Substitutions in a nanobody directed at a Myb/SANT-like domain

The target is a Myb/SANT-like DNA-binding domain-containing protein from the fish group Clupeocephala, and the sequence used may be only one domain of it.

Target sequence: MADGSGSACGEVIFKWSRSAIEAFIKARIEKERLFTGEKNSALSAWKTILLELGLADKVTPQQARKKWDNLKKKYKELKCPPSGSGTDNGEATAATWPWFSLMDEALGN

The site is largely helical. On the target it takes in nonpolar residues such as Leu34, Leu50, Leu51 and Pro61, polar ones such as Ser44, Lys47, Glu52 and Gln62, and a loop bearing Ala56 and Asp57.

The binder is a 117-residue nanobody with three variable loops, CDR1, CDR2 and CDR3, numbered sequentially rather than by an antibody scheme.

Starting nanobody: QVQLQESGGGLVEAGGSLRLSCLGSGLISRMEAVGWFRQAPGKEREFVASILMSSGSTNYADSVKGRFTISRDNAKNTVYLQMSSLKPEDTAVYYCAGLTRSADLVWGQGTQVTVSS

Folding the sequences together gives this model.
């Protein structure tokens, strides 16, 4: 469970709605140039994104990075599925996952 | 650590304007970003506006877009929130927050804005 409440000891729990995830992906795309690879650039970039989304007091930079990594992993699985990993069990596909187009814009080749 | 101090709050009639100021004890231009947040009685604190200190790029909550403007004056070491077309729903304590280059989030003490109908 994400704990974005630093001073209020769990009184506010942030839940990732569809619109929040969409805004998060768009902000990450818009701030791509802040992820330079220099020391602490990613931490600073995530905090900037969180401040602009109004989430700075609810979501930590580590939680934001994890959310982004999970979105990247899902996108890569849907774009190039491993052999034998079809949709037999009702899993999402590139056509059904709501954020596939945005993630393709961010990572596509 | 930089300390932030808000000023400019007060009582204003609906449709009126106020300008809030956020003054830093150290150079606010060396922060990564500065934002304004507000908290109405019984509600969670919510984002209002932000500015990236390096580029001047701004962002606004939908509820204030077109009515509020965030700006900076580096010579006066101040970030402003110009509020116009104020509504009773804008009544809140307004906080400025700064993101330092060490990735710490620093908050001011808040300034009360009350919009009467």

All structures here are predicted, and each outcome rests on a computed interface score that no experiment has confirmed. Every mutant is made from the working design, the best so far, and compared with it. Substitutions are always in the nanobody. The starting sequence, which has no reliable placement on the target, is the initial working design.

The first mutant combines Leu52 to Ile in CDR2 with Leu99 to Phe and Leu105 to Val in CDR3, and it is inferior by the score. All three positions remain hydrophobic while changing shape. Neither version docks convincingly, so contacts cannot explain the difference.

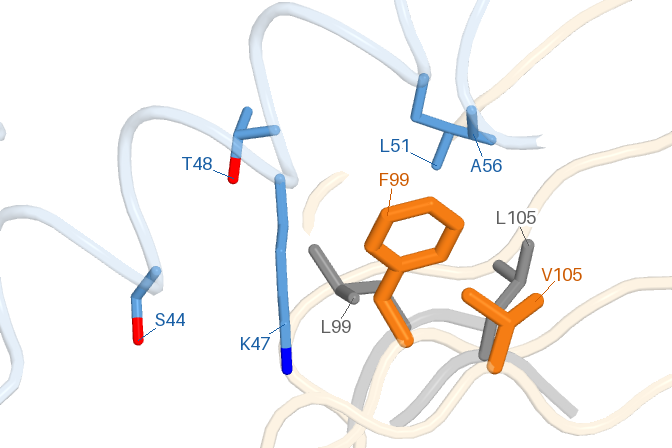
Leu99 to Phe and Leu105 to Val near target Lys47, Leu51 and Ala56, with old side chains gray, new ones orange and target residues blue. Here and below, any dashes link polar atoms that lie close in one sampled model; the discussion ignores those that don't recur across predictions.

With Gly35 to Met in CDR1, Ser50 to Tyr in CDR2 and Leu105 to Ile, predicted affinity is lower. Two very small residues become bulky, but no dependable binding mode emerges.

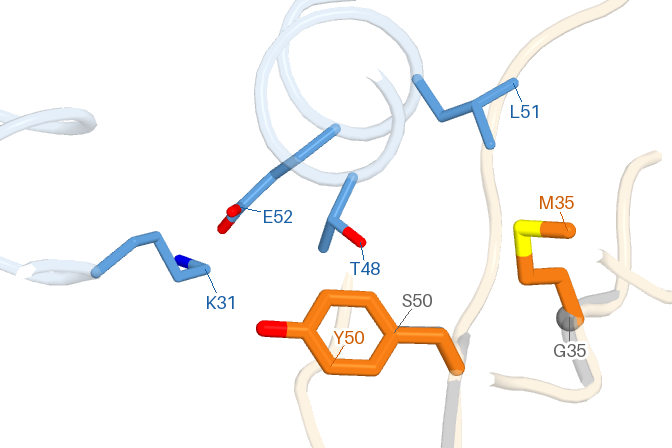
Ser50 to Tyr and Gly35 to Met near target Lys31, Leu51 and Glu52, with the old binder laid onto the new pose.

Ser55 to Glu in CDR2, paired with Leu99 to Glu, gives an inferior score. Two negative charges are added, one replacing a hydrophobic side chain, and the nanobody's position remains uncertain.

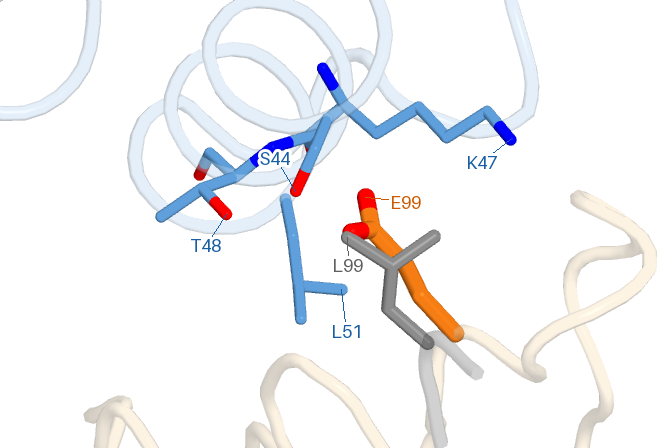
Leu99 to Glu near target Ser44, Lys47, Thr48 and Leu51.

The next mutant carries Ala33 to Arg and Gly35 to Asp in CDR1, plus Ala103 to Gly in CDR3. Its predicted affinity is lower. Opposite charges enter CDR1 and glycine may loosen CDR3, without yielding a trustworthy interface.

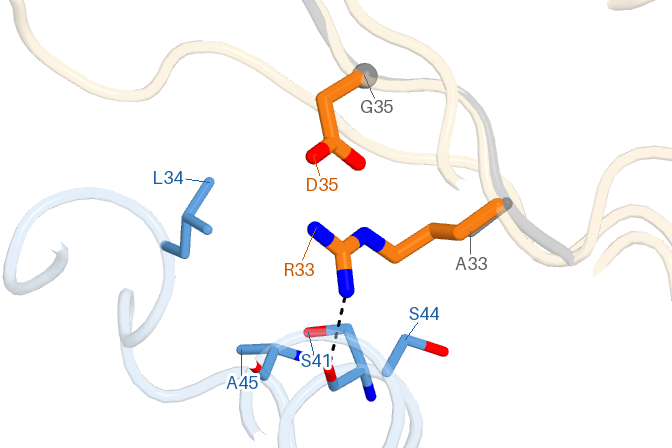
Ala33 to Arg and Gly35 to Asp near target Leu34, Ser41 and Ser44, with the old binder laid onto the new pose.

Gly35 to Asn, Asn59 to Lys in CDR2 and Ala103 to Ile together prove inferior by the score. Each loop receives a larger side chain, but the model is too uncertain to assign any of them a partner.

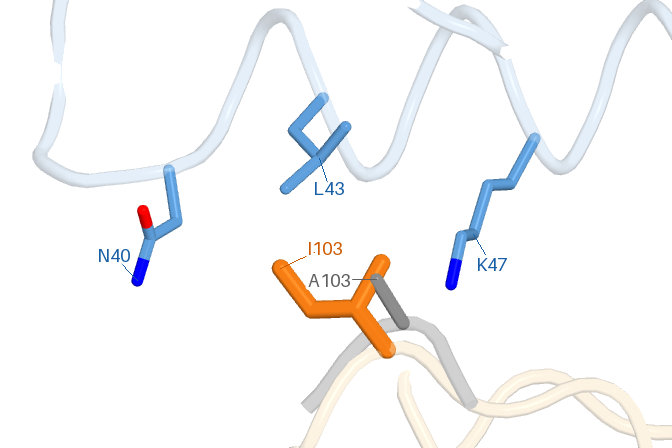
Ala103 to Ile near target Asn40, Leu43 and Lys47.

Predicted affinity also falls with Ser50 to Asp, Asn59 to Asp and Leu105 to Tyr. A more acidic CDR2 and an aromatic ring in CDR3 leave the docking unresolved.

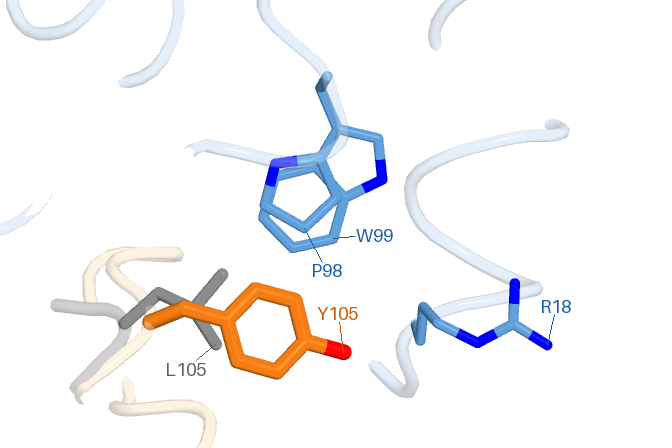
Leu105 to Tyr near target Arg18, Pro98 and Trp99, with the old binder laid onto the new pose.

A related mutant has Ser50 to Arg, Leu52 to Asn and Leu105 to Tyr, and is likewise inferior. Position 50 is now positive rather than negative, yet neither combination settles the nanobody on the target.

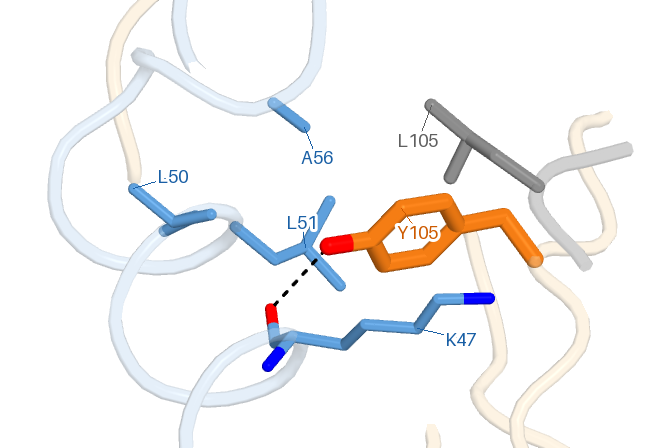
Leu105 to Tyr near target Lys47, Leu50, Leu51 and Ala56.

For Ala33 to Ser, Ser50 to Tyr and, in CDR3, Asp104 to Asn, predicted affinity is lower. The mutant gains a hydroxyl in CDR1 and a ring in CDR2 and loses a charge, with no credible contacts to interpret.

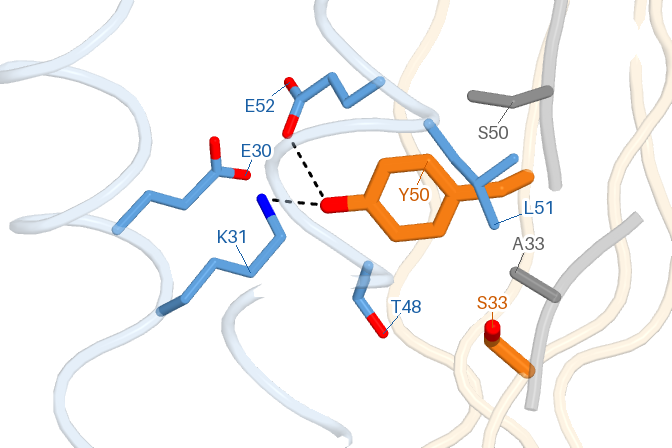
Ser50 to Tyr and Ala33 to Ser near target Lys31, Thr48, Leu51 and Glu52.

Combining Leu52 to Ile with Leu99 to Gln gives an inferior score. Position 99 has now been aromatic, acidic and neutral polar, each time in a mutant whose placement is doubtful.

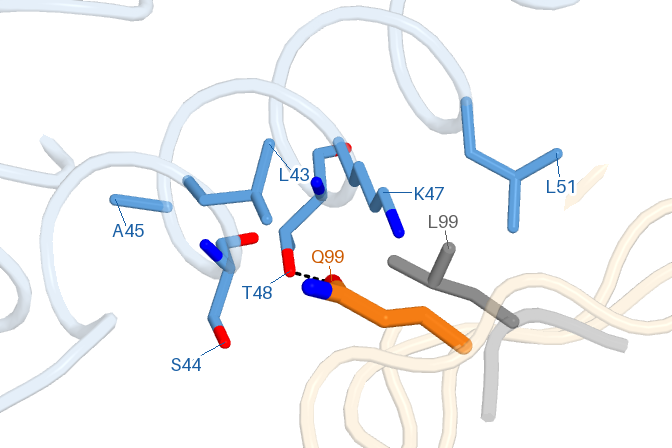
Leu99 to Gln near target Ser44, Lys47, Thr48 and Leu51.

Ala33 to Gly, Ser50 to Ile and Leu52 to Pro lower the predicted affinity. Glycine frees a backbone and proline restricts it, so loop shapes may change, though the uncertain model cannot establish a cause.

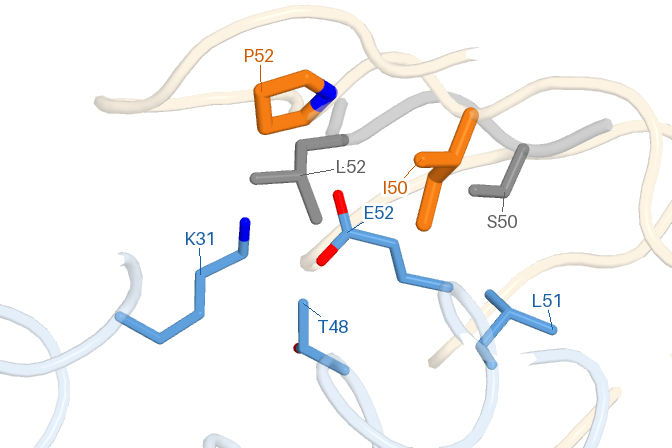
Ser50 to Ile and Leu52 to Pro near target Lys31, Thr48, Leu51 and Glu52.

The mutant with Glu32 to Asp in CDR1, Ser50 to Arg and Leu105 to Ile is inferior by the score. Two conservative changes accompany a long cationic side chain, and again no firm pose appears. The starting sequence remains the working design.

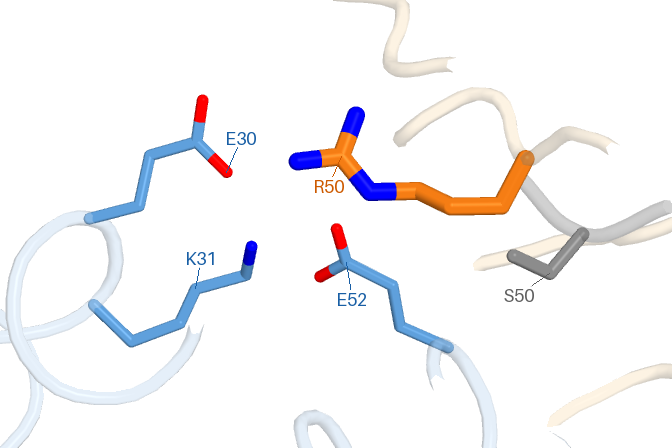
Ser50 to Arg near target Glu30, Lys31 and Glu52.

Ser57 to Ile in CDR2 joins Leu99 to Phe and Thr100 to Leu in CDR3, and predicted affinity is much higher. Where there was no reliable pose, there is now a defined interface. The nanobody's Phe99 lies against target Lys47, Leu50, Leu51, Ala56 and Pro61, a patch suited to a broad nonpolar ring, since even lysine offers a hydrocarbon stem. Its Ile57 meets target Leu34, and the backbone of its Leu100 hydrogen-bonds to target Lys47.

Phe99 looks central, but it was also present in the first mutant, so it does not guarantee this pose. The gain belongs to the three substitutions together, and all are carried into the new working design.

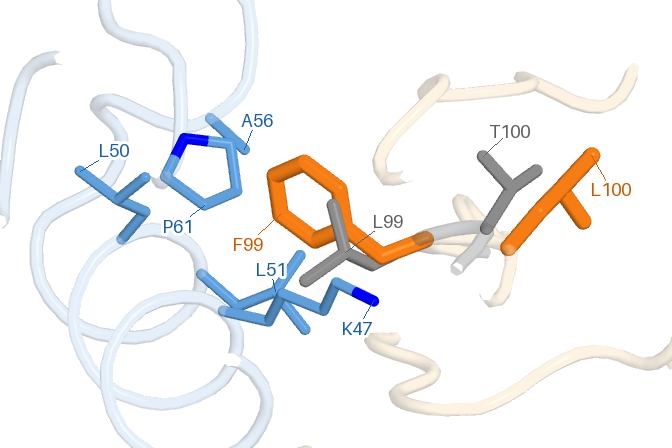
Leu99 to Phe and Thr100 to Leu near target Lys47, Leu50, Leu51, Ala56 and Pro61, with the old binder laid onto the new pose.

Ala33 to Val with Ala103 to Ser is superior by the score. The nanobody's Ala33 only grazed target Lys47 and Leu51, whereas valine rests against both and against Thr48, probably filling spare room. At nanobody position 103, serine preserves alanine's contact with target Pro61 and adds a hydrogen bond to Gln62. Either small addition could account for the gain, and both enter the working design.

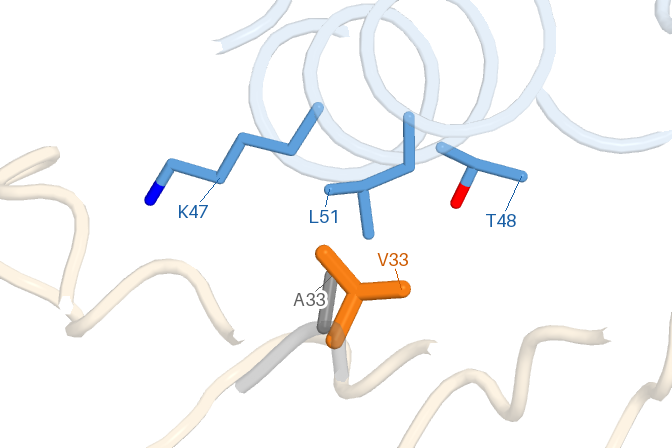
Ala33 to Val near target Lys47, Thr48 and Leu51.

With Val33 to Ile, Gly35 to Arg and Ser103 to Asn, predicted affinity is far lower. The pose is no longer dependable, and the contacts of the nanobody's Val33 and Ser103 cannot be traced in their replacements. All three residues grow, most drastically Gly35, which lay just within reach of target Leu51. Crowding is a plausible cause, though its source is not isolated.

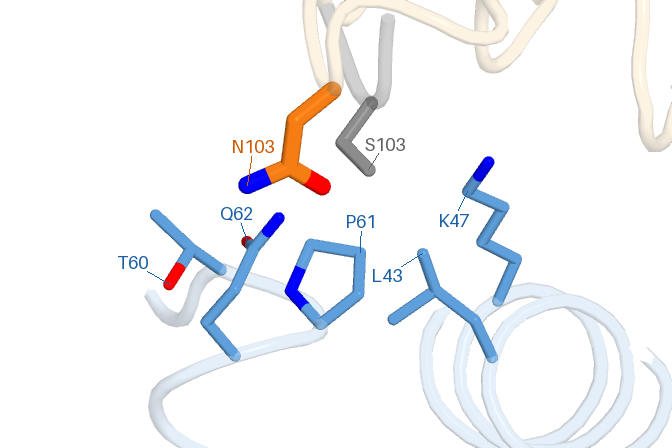
Ser103 to Asn near target Lys47, Pro61 and Gln62, with the mutant laid onto the earlier design's pose.

Ser50 to His, Leu52 to Gly and Ser103 to Leu make a markedly inferior mutant, which also loses its defined placement. Beforehand, the nanobody's Ser50 brushed target Thr48, and its Leu52 lightly touched Leu34, Ser44 and Thr48. Histidine adds bulk at the first position, glycine strips the side chain from the second, and leucine at 103 lacks the hydroxyl to bond with target Gln62. Any of these could contribute.

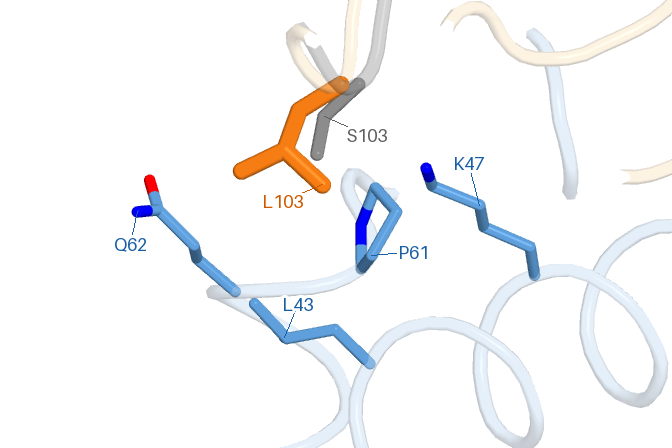
Ser103 to Leu near target Leu43, Lys47, Pro61 and Gln62.

Three adjacent CDR1 substitutions, Glu32 to Ala, Val33 to Ser and Val34 to Tyr, reduce predicted affinity sharply. In the working design, the nanobody's Glu32 forms a salt bridge with target Lys47 and a hydrogen bond with Ser44, and an alanine side chain can do neither. Serine offers less nonpolar surface than Val33, while tyrosine puts a large ring where Val34 only skimmed target Leu51. No reliable pose survives the combination.

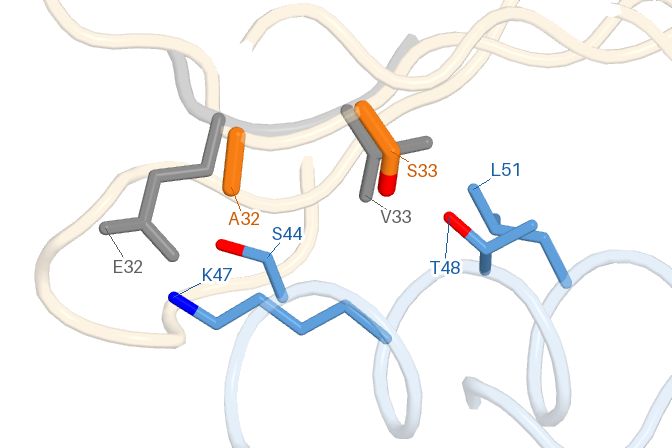
Val33 to Ser and Glu32 to Ala near target Ser44, Lys47, Thr48 and Leu51.

The mutant bearing Glu32 to Asp, Leu52 to Ile and, also in CDR2, Ser54 to Thr is superior by the score. The nanobody's shorter Asp32 retains the salt bridge to target Lys47 and the hydrogen bond to Ser44, and now packs against Ser44 too. Its Ile52 sits against target Leu34 and Ser44, which leucine merely grazed, and its Val33 also reaches Ser44. Thr54, like the serine before it, has no consistent partner.

A closer fit around target Ser44 is the likely explanation, and all three substitutions join the working design. Asp32 and Ile52 each appeared earlier in inferior, undocked mutants, which suggests that their value depends on the rest of the sequence.

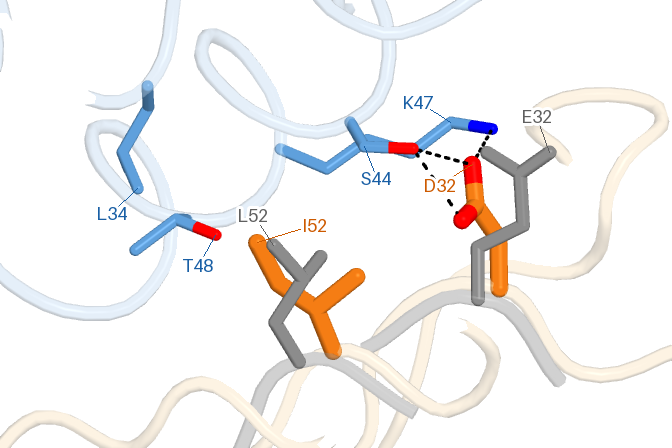
Glu32 to Asp and Leu52 to Ile near target Leu34, Ser44, Lys47 and Thr48.

Thr58 to Ile in CDR2, Leu100 to Asn and Leu105 to Val give a lower predicted affinity. Nanobody position 58 stays in marginal contact with target Arg33, and position 100 keeps its backbone bond to Lys47. The shorter Val105 reaches only target Ala56, where leucine also covered Asp57.

Elsewhere, the nanobody's Asn59 trades its hydrogen bond with target Glu52 for one with Arg33, and its Trp107 gains one with Asp57. However, its Val33 loses contact with target Ser44, and its framework Phe47 with Leu51. The new polar bonds apparently do not repay the lost packing, and the working design stands.

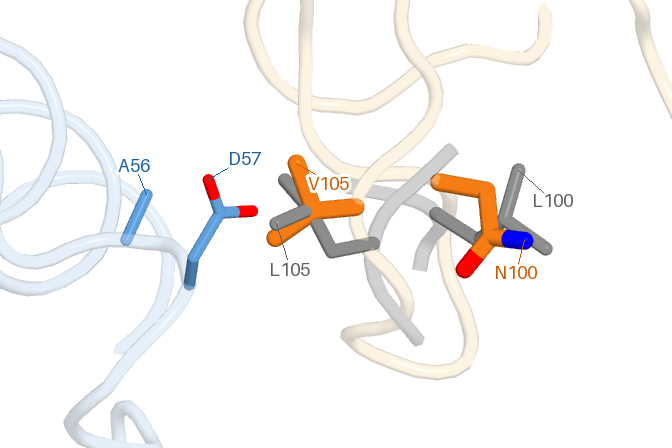
Leu105 to Val and Leu100 to Asn near target Ala56 and Asp57.

Leu100 to Glu with Ser103 to Thr is inferior by the score. Despite its charge, the nanobody's Glu100 forms no salt bridge with target Lys47 and simply keeps the backbone bond. Thr103 still touches target Pro61 but loses the bond to Gln62, perhaps because its extra methyl group reorients the hydroxyl. The backbones of the nanobody's Arg101 and Ser102 gain bonds to target Lys47, while its Phe99 loses contact with Leu50. The losses seem to outweigh the gains, and neither substitution is kept.

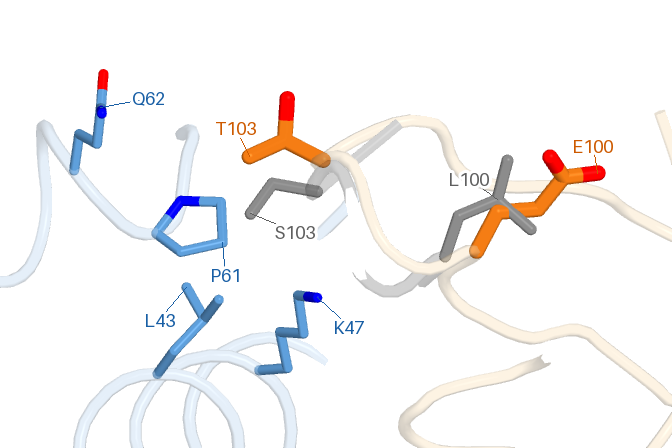
Ser103 to Thr and Leu100 to Glu near target Leu43, Lys47, Pro61 and Gln62.

The best design overall therefore carries Glu32 to Asp, Ala33 to Val, Leu52 to Ile, Ser54 to Thr, Ser57 to Ile, Leu99 to Phe, Thr100 to Leu and Ala103 to Ser. Its interface is modelled with confidence, and its predicted affinity is far higher than that of the starting nanobody.

Final nanobody: QVQLQESGGGLVEAGGSLRLSCLGSGLISRMDVVGWFRQAPGKEREFVASIIMTSGITNYADSVKGRFTISRDNAKNTVYLQMSSLKPEDTAVYYCAGFLRSSDLVWGQGTQVTVSS

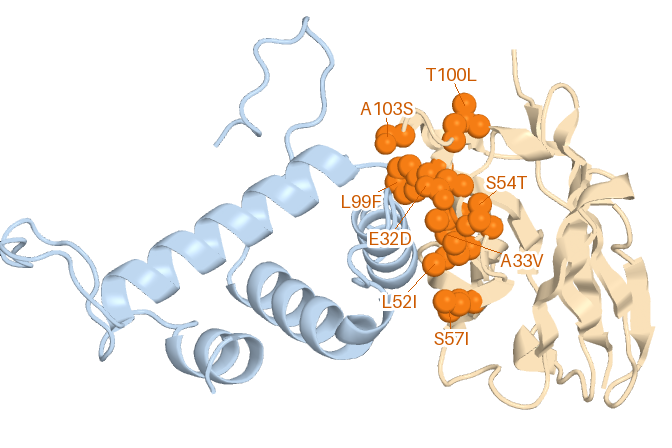
The whole final complex, with the target pale blue, the nanobody pale orange and side chains that differ from the start as orange spheres.

For this target, the predictions favor nonpolar cover around Lys47 and Leu51. On the nanobody, this comes from an aromatic ring at 99 and a compact valine at 33, supported by framework Phe37 and Phe47. Isoleucines at 52 and 57 cover target Leu34, and leucine at 105 spans the target's Ala56 and Asp57.

The favored polar contacts are a short acid at nanobody position 32 for target Ser44 and Lys47, asparagine at 59 for target Glu52, and serine at 103 for target Gln62. Position 100 bonds to target Lys47 through its backbone, although leucine there fares better than the combinations containing asparagine or glutamate.

The predictions argue against enlarging the nanobody's Gly35, Ser50 or Ser103, removing its acid at 32, or giving up packing for extra hydrogen bonds. Because every mutant changes several residues, these are preferences inferred from combinations rather than established rules for single positions.